The target is a DUF2213 domain-containing protein from a Sphingopyxis species.

Target sequence: MTFHDRAPLEKVRRLADGRIAAVCKFARSGCYEYAGHEMGRSDLATVTVYRPESEVFDEAAMASFAHKAITVDHPPGGVTVDNWKQVAAGWTEGKVARDGDFVEIPLMLADASAVKAYDSGVNQLSAGYSSTITWGDGIAPDGTKYQATMSRIRGDHIALVAKGRAGSECRIGDSAPDAGAAVRDYARAHHYG

Starting binder: MTLKELLAYFDEETQEKAKKIATDYILKNPVTERIYDDGGEDAELEISDEFLEKILDKLKEMQ

Modelled complex:
Amino acid sequence: MTFHDRAPLEKVRRLADGRIAAVCKFARSGCYEYAGHEMGRSDLATVTVYRPESEVFDEAAMASFAHKAITVDHPPGGVTVDNWKQVAAGWTEGKVARDGDFVEIPLMLADASAVKAYDSGVNQLSAGYSSTITWGDGIAPDGTKYQATMSRIRGDHIALVAKGRAGSECRIGDSAPDAGAAVRDYARAHHYG
Amino acid sequence: MTLKELLAYFDEETQEKAKKIATDYILKNPVTERIYDDGGEDAELEISDEFLEKILDKLKEMQ
Repeated sequence: MTFHDRAPLEKVRRLADGRIAAVCKFARSGCYEYAGHEMGRSDLATVTVYRPESEVFDEAAMASFAHKAITVDHPPGGVTVDNWKQVAAGWTEGKVARDGDFVEIPLMLADASAVKAYDSGVNQLSAGYSSTITWGDGIAPDGTKYQATMSRIRGDHIALVAKGRAGSECRIGDSAPDAGAAVRDYARAHHYG
Repeated sequence: MTLKELLAYFDEETQEKAKKIATDYILKNPVTERIYDDGGEDAELEISDEFLEKILDKLKEMQ
């Protein structure tokens, strides 16, 4: 069995005091699907909303997620100086970067509630943000039909959730989730003789 | 204020009218919304004071 020269396991570290530091994908470009009522379109069961690369990877949009709260689930009304002591369970750091179709950021889980949630398997990330929504039909570069476009994305917080709309790549954990898990299971279960 | 919070002030018939007014507005005017990338339920359309006044004015016209 041959491993890569650089292992992705160094992206998640448990500190001596119990905090968890990680570098995580938390958002992607492309199309997302929402219930119509989530987007103010109660007349529709579902809507497809396009996040252009130019908006997702805009420098101001990416930077807007720096130094933001990590929460366990989404707090109503977001995170402010008036409520952060009640809802913040960690923080993002300052270096937001693009990795392919994903946005990546270093972050820290700093409260026992978030560490317990992570240890119990709640490990996906859901961005909380404001965005301008413009309705209009289009076709994304991958051929997906959409009915609205996002612009002017501005970060408020990142929530630790059981299931994120950006998909399972956006999580705290191994950079190769299914393949990495299988390799670790094999290595643990089988010691080469 | 979210649209859901506004609707709670109205009876069911008025809620349906307000929803249609809001839909007509957002189809013509980009709006800023609070968005959650959670696979759960509850992103909510947040309405500005200007948008609220448009809804209220239109409801008054329909009475």

All structures and binding effects here are model predictions, and experiments might show otherwise.

## Mutant 1

The starting binder is the first baseline. Its strand residues Thr32 and Leu45 only graze the target, at Ser130 to Thr132 and at Gly40 respectively. Is predicted binding impaired by Thr32Glu+Leu45Val?

Not at all; it's enhanced, and this mutant becomes the baseline. Glu32 still makes little contact, while Val45 packs against target Glu38 and Met39. That packing may help, but neither substitution is tested alone.

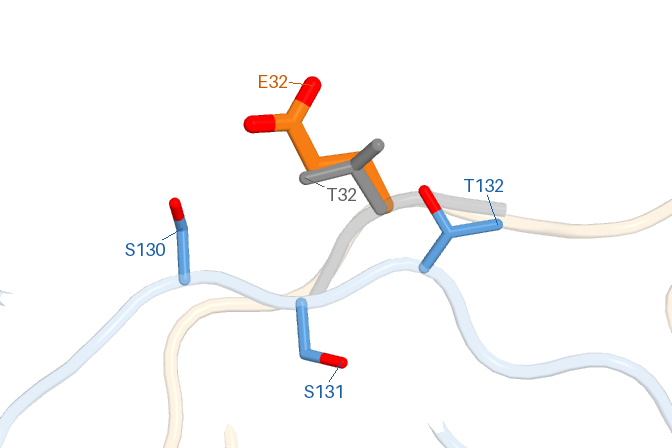
Thr32Glu beside target Ser130, Ser131 and Thr132, with the old side chain gray, the new one orange and target residues blue. Only one of the repeated predictions is pictured each time, with dashes for its possible hydrogen bonds; the text follows the consensus of the predictions, so the two can differ.

## Mutant 2

The binder's loop residue Pro30 brushes target Thr132 to Thr134. Say whether Pro30Trp raises predicted binding.

It doesn't; it lowers it sharply, and the baseline stays. No reliable complex emerges. Proline's rigid ring may shape the loop leading into the binder's first strand.

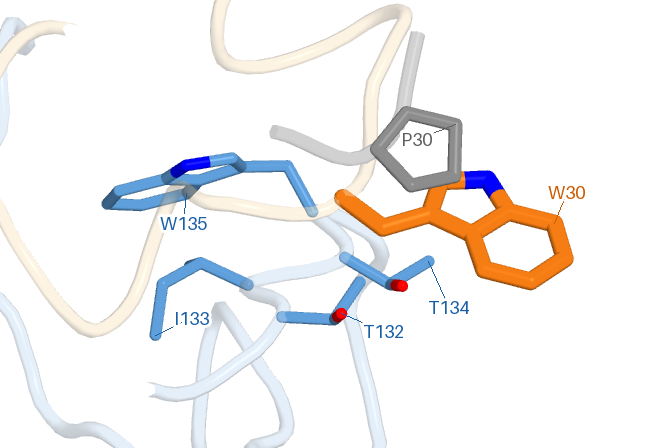
Pro30Trp, overlaid on the baseline pose, near target Thr132 to Trp135.

## Mutant 3

Binder Glu32 lightly touches target Ser130 to Thr132. Is Glu32Ala likely to be harmful to binding?

Yes, likely very harmful, so Glu32 stays. The binder has no convincing placement. Such sparse contacts don't explain this, though alanine's preference for helices may weaken the strand.

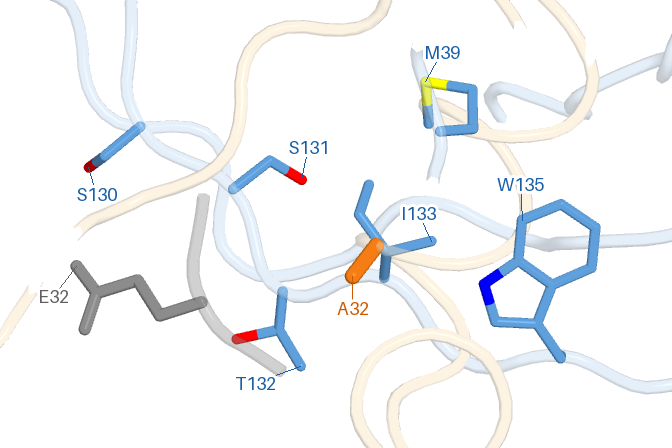
Glu32Ala, overlaid on the baseline pose, near target Ser130 to Ile133.

## Mutant 4

Val31, in the binder's first strand, hydrogen-bonds backbone to backbone with target Ile133. Is predicted binding impaired by Val31His?

Yes, severely, and Val31 is kept. Histidine retains that bond and adds another, plus packing, with Ile133, but binder Lys19, Thr23 and Tyr36 lose contacts. The bulkier ring may shift the binder's seating.

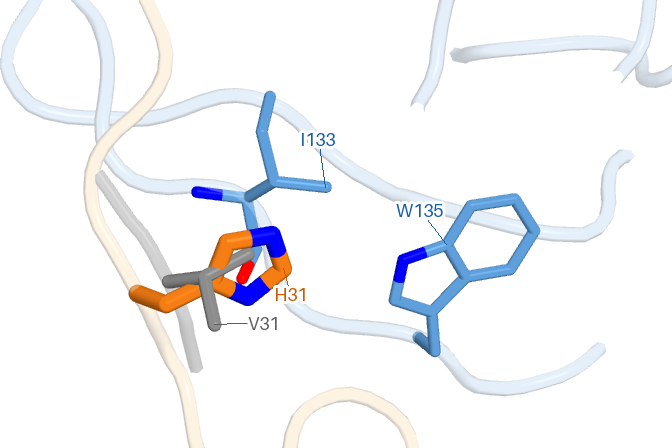
Val31His beside target Ile133 and Trp135.

## Mutant 5

In the same strand, Arg34 packs on target Gly77 and forms a salt bridge with Asp156. Binder Ile35 pairs with the backbone of target Tyr129 and packs against that residue and Met150. Say whether Arg34Trp+Ile35Leu raises predicted binding.

It doesn't; it lowers it greatly, and both are dropped. Trp34 rests against target Tyr129 and Asp156 without a salt bridge, while Leu35 keeps the old contacts and adds Met39. The lost charge pair is a plausible cause, but either substitution could be responsible.

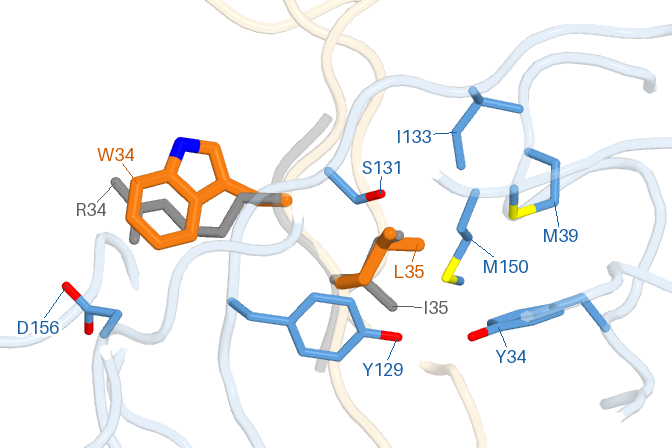
Arg34Trp+Ile35Leu among target Met39, Tyr129, Met150 and Asp156.

## Mutant 6

Ile26, in the binder's second helix, packs against target Gly40, Arg41 and Trp135. Is Ile26Thr likely to be harmful to binding?

Yes, likely very harmful; the baseline holds. Threonine only skims those residues, probably because it is too small and polar to cover this patch.

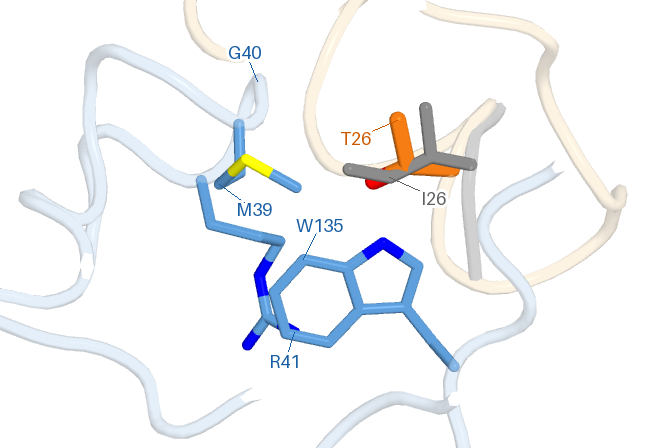
Ile26Thr facing target Met39, Gly40, Arg41 and Trp135.

## Mutant 7

The binder's strand residue Glu33 pairs with the backbone of target Ser131 and packs on Ile133. Is predicted binding impaired by Glu33Gln?

Yes, heavily, and it is discarded. No dependable binding arrangement is found. Glu33 has no salt bridge to the target to lose, so its contacts leave this unexplained.

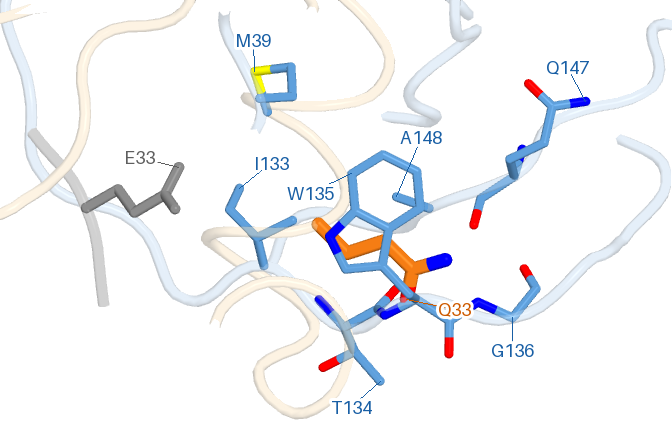
Glu33Gln, overlaid on the baseline pose, near target Met39, Ile133 and Trp135.

## Mutant 8

Binder Glu33 again starts out against target Ser131 and Ile133. Say whether Glu33Asp raises predicted binding.

It doesn't; it lowers it, leaving the baseline unchanged. Aspartate keeps both contacts, but binder Arg34 loses its salt bridge to target Asp156. A short side chain ill suited to strands may disturb its neighbours.

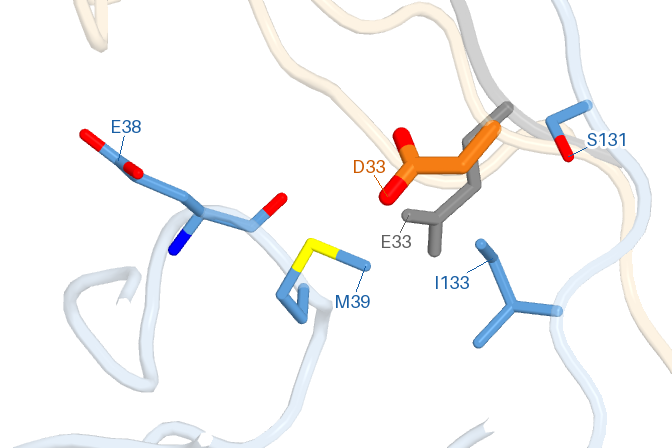
Glu33Asp near target Met39, Ser131 and Ile133.

## Mutant 9

Binder Pro30 makes only glancing contact. Asp37, in the loop after the first strand, forms a salt bridge with target Arg51, hydrogen-bonds to Tyr34 and Tyr129, and makes backbone bonds with Ser126, Ala127 and Arg165. Is Pro30Val+Asp37Trp likely to be harmful to binding?

Yes, likely very harmful, and neither is kept. The complex becomes uncertain. Tryptophan probably cannot replace aspartate's polar network, but losing Pro30 could also account for the result.

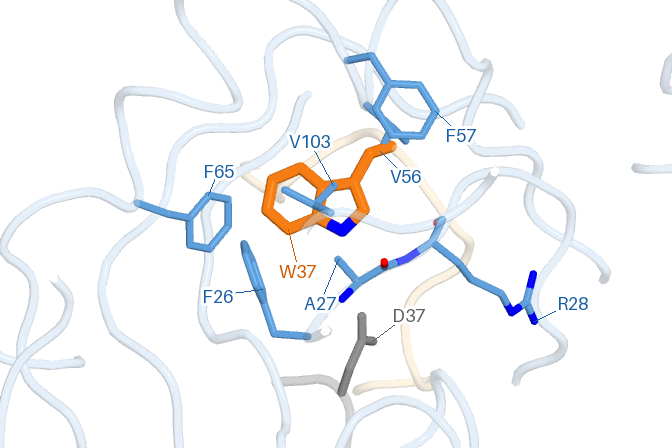
Asp37Trp, overlaid on the baseline pose, with target Phe26, Arg28, Phe57 and Phe65.

## Mutant 10

Binder Ile35 packs on target Tyr129 and Met150. The binder's loop residue Asp38 touches target His74 and bonds through its backbone to Ser126 and Arg165. Is predicted binding impaired by Ile35Val+Asp38Asn?

No, it's preserved, but without a gain the baseline stays. Both keep their contacts, and Val35 also touches target Tyr34. Valine remains branched and hydrophobic, and backbone bonds presumably need no charge at position 38.

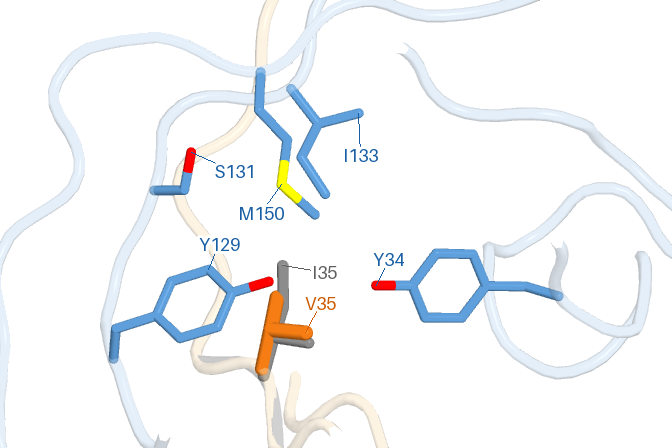
Ile35Val among target Tyr34, Tyr129 and Met150.

## Mutant 11

The binder's loop residue Glu44 has no consistent contact with the target. Say whether Glu44Ser raises predicted binding.

It does, and this mutant becomes the baseline. Ser44 hydrogen-bonds to target Glu38 and Arg165, and binder Asp42 no longer sits close to the like-charged Glu38. Less negative charge in this region may matter as much as the new bonds.

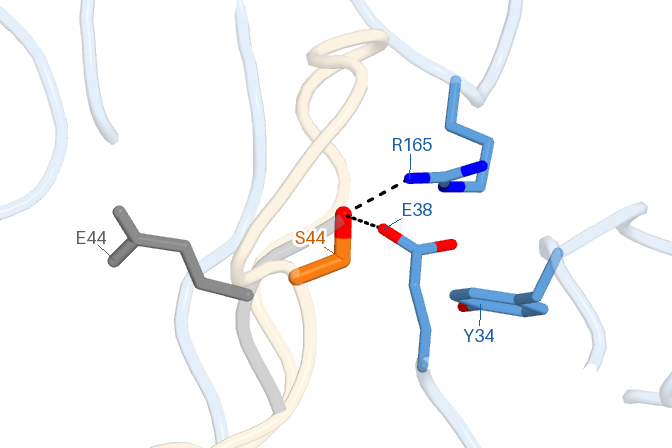
Glu44Ser near target Tyr34, Glu38 and Arg165.

## Mutant 12

Binder Asp38 lies against target His74, its backbone bonded to Ser126 and Arg165. Is Asp38Arg likely to be harmful to binding?

No, likely neutral, and Asp38 remains. Arginine keeps those contacts and adds a salt bridge to target Asp73, for no clear benefit. This position seems to work mainly through its backbone.

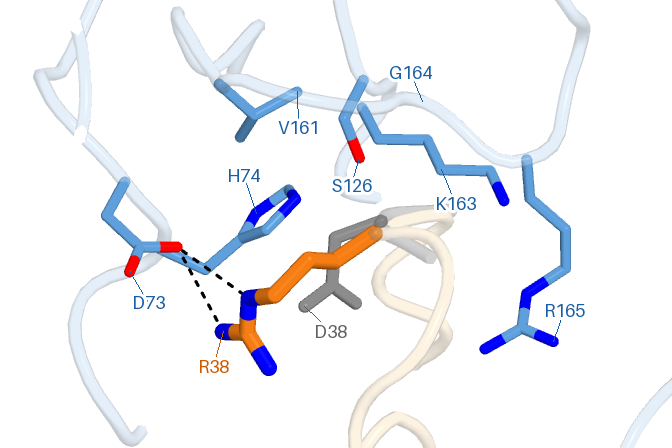
Asp38Arg near target Asp73, His74, Ser126 and Arg165.

## Mutant 13

Binder Ser44 hydrogen-bonds to target Glu38 and Arg165. Is predicted binding impaired by Ser44Met?

No, it's preserved, and the baseline keeps serine. Methionine trades those bonds for packing on target His74. The bonds therefore look replaceable, and being uncharged may be what the two residues usefully share.

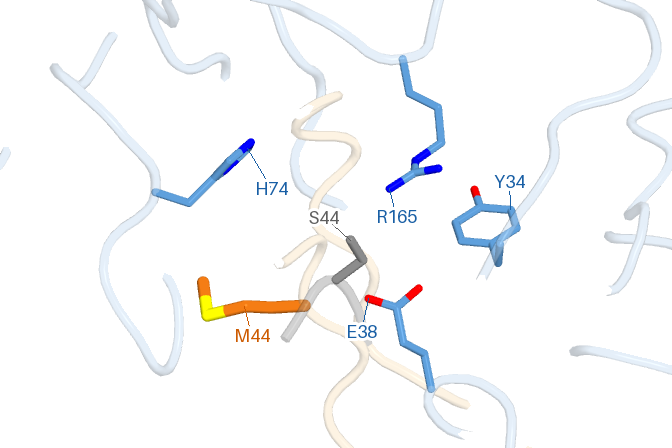
Ser44Met near target Glu38, His74 and Arg165.

## Mutant 14

Binder Ser44 still links target Glu38 and Arg165. Say whether Ser44Asp raises predicted binding.

It doesn't; it lowers it, so Ser44 stays. Aspartate makes only a backbone bond to target Glu38, and binder Arg34 loses its salt bridge. Repulsion from Glu38 would fit, since both acids at position 44 fare worse than serine.

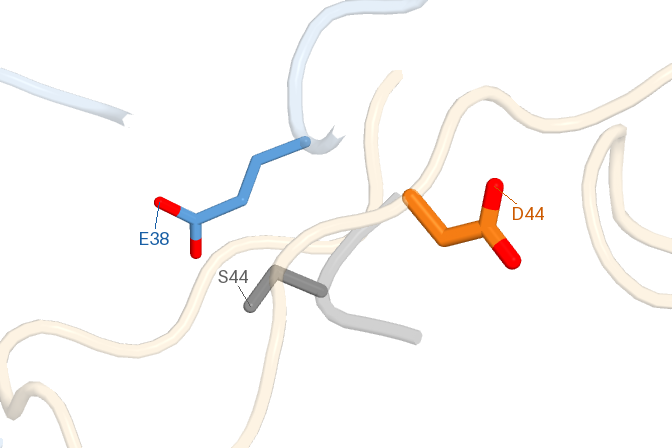
Ser44Asp beside target Glu38, with the old binder overlaid on the new pose.

## Mutant 15

Leu3, in the binder's first helix, makes faint contact with target His37 and Gly40. Is Leu3Tyr likely to be harmful to binding?

No, likely neutral, and it is not adopted. Tyrosine packs along target Glu38 to Gly40, but extra contact at this apparently peripheral site seems to contribute little.

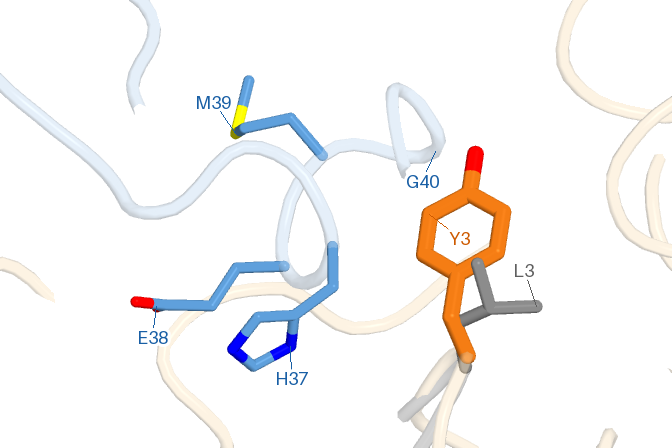
Leu3Tyr alongside target His37 to Gly40.

## Mutant 16

In the current baseline, binder Glu33's only steady contact is its backbone bond to target Ser131. Is predicted binding impaired by Glu33Phe?

Not at all; it's enhanced, and the substitution is kept. Phenylalanine retains that bond and packs against target Met39 and Ile133. A large, strand-friendly ring probably covers this hydrophobic pair better than glutamate, glutamine or aspartate.

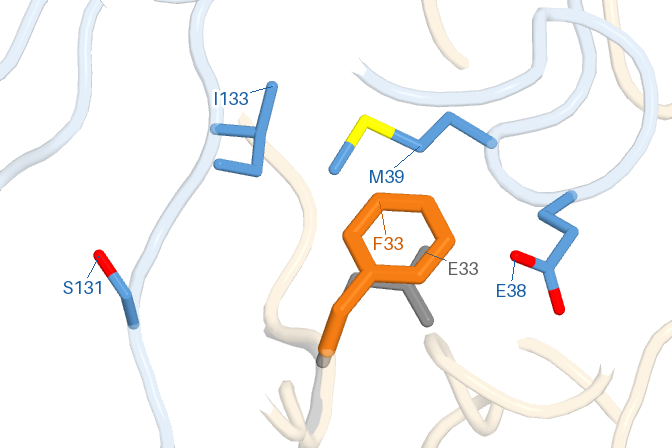
Glu33Phe near target Met39, Ser131 and Ile133.

## What the predictions favor

The best design carries Thr32Glu+Glu33Phe+Glu44Ser+Leu45Val and is predicted to bind far better than the starting binder.

Final binder: MTLKELLAYFDEETQEKAKKIATDYILKNPVEFRIYDDGGEDASVEISDEFLEKILDKLKEMQ

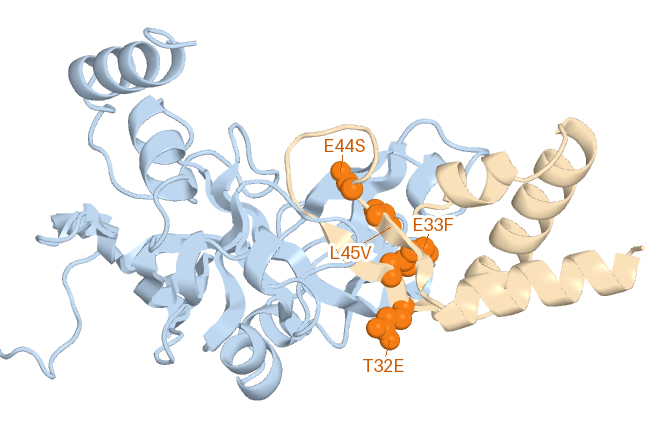
The final complex, with the target pale blue, the binder pale orange and side chains that differ from the start as orange spheres.

The predictions favor a binder strand whose positions 31, 33 and 35 pair with the backbone of target Ile133, Ser131 and Tyr129. Along it, they favor valine at 31, an aromatic ring at 33 and a branched hydrophobic residue at 35. Binder Ile26 supplies hydrophobic packing on target Trp135, and Val45 sits against target Met39.

On the polar side, the best design keeps Arg34 opposite target Asp156 and Asp37 opposite target Arg51, though neither is changed alone. Binder position 44 does best uncharged, while positions 3 and 38 tolerate the changes tried.

The predictions argue against replacing binder Pro30, and against threonine at 26, histidine at 31, alanine at 32, glutamine or aspartate at 33, and an acid at 44. Added contacts alone do not ensure better predicted binding.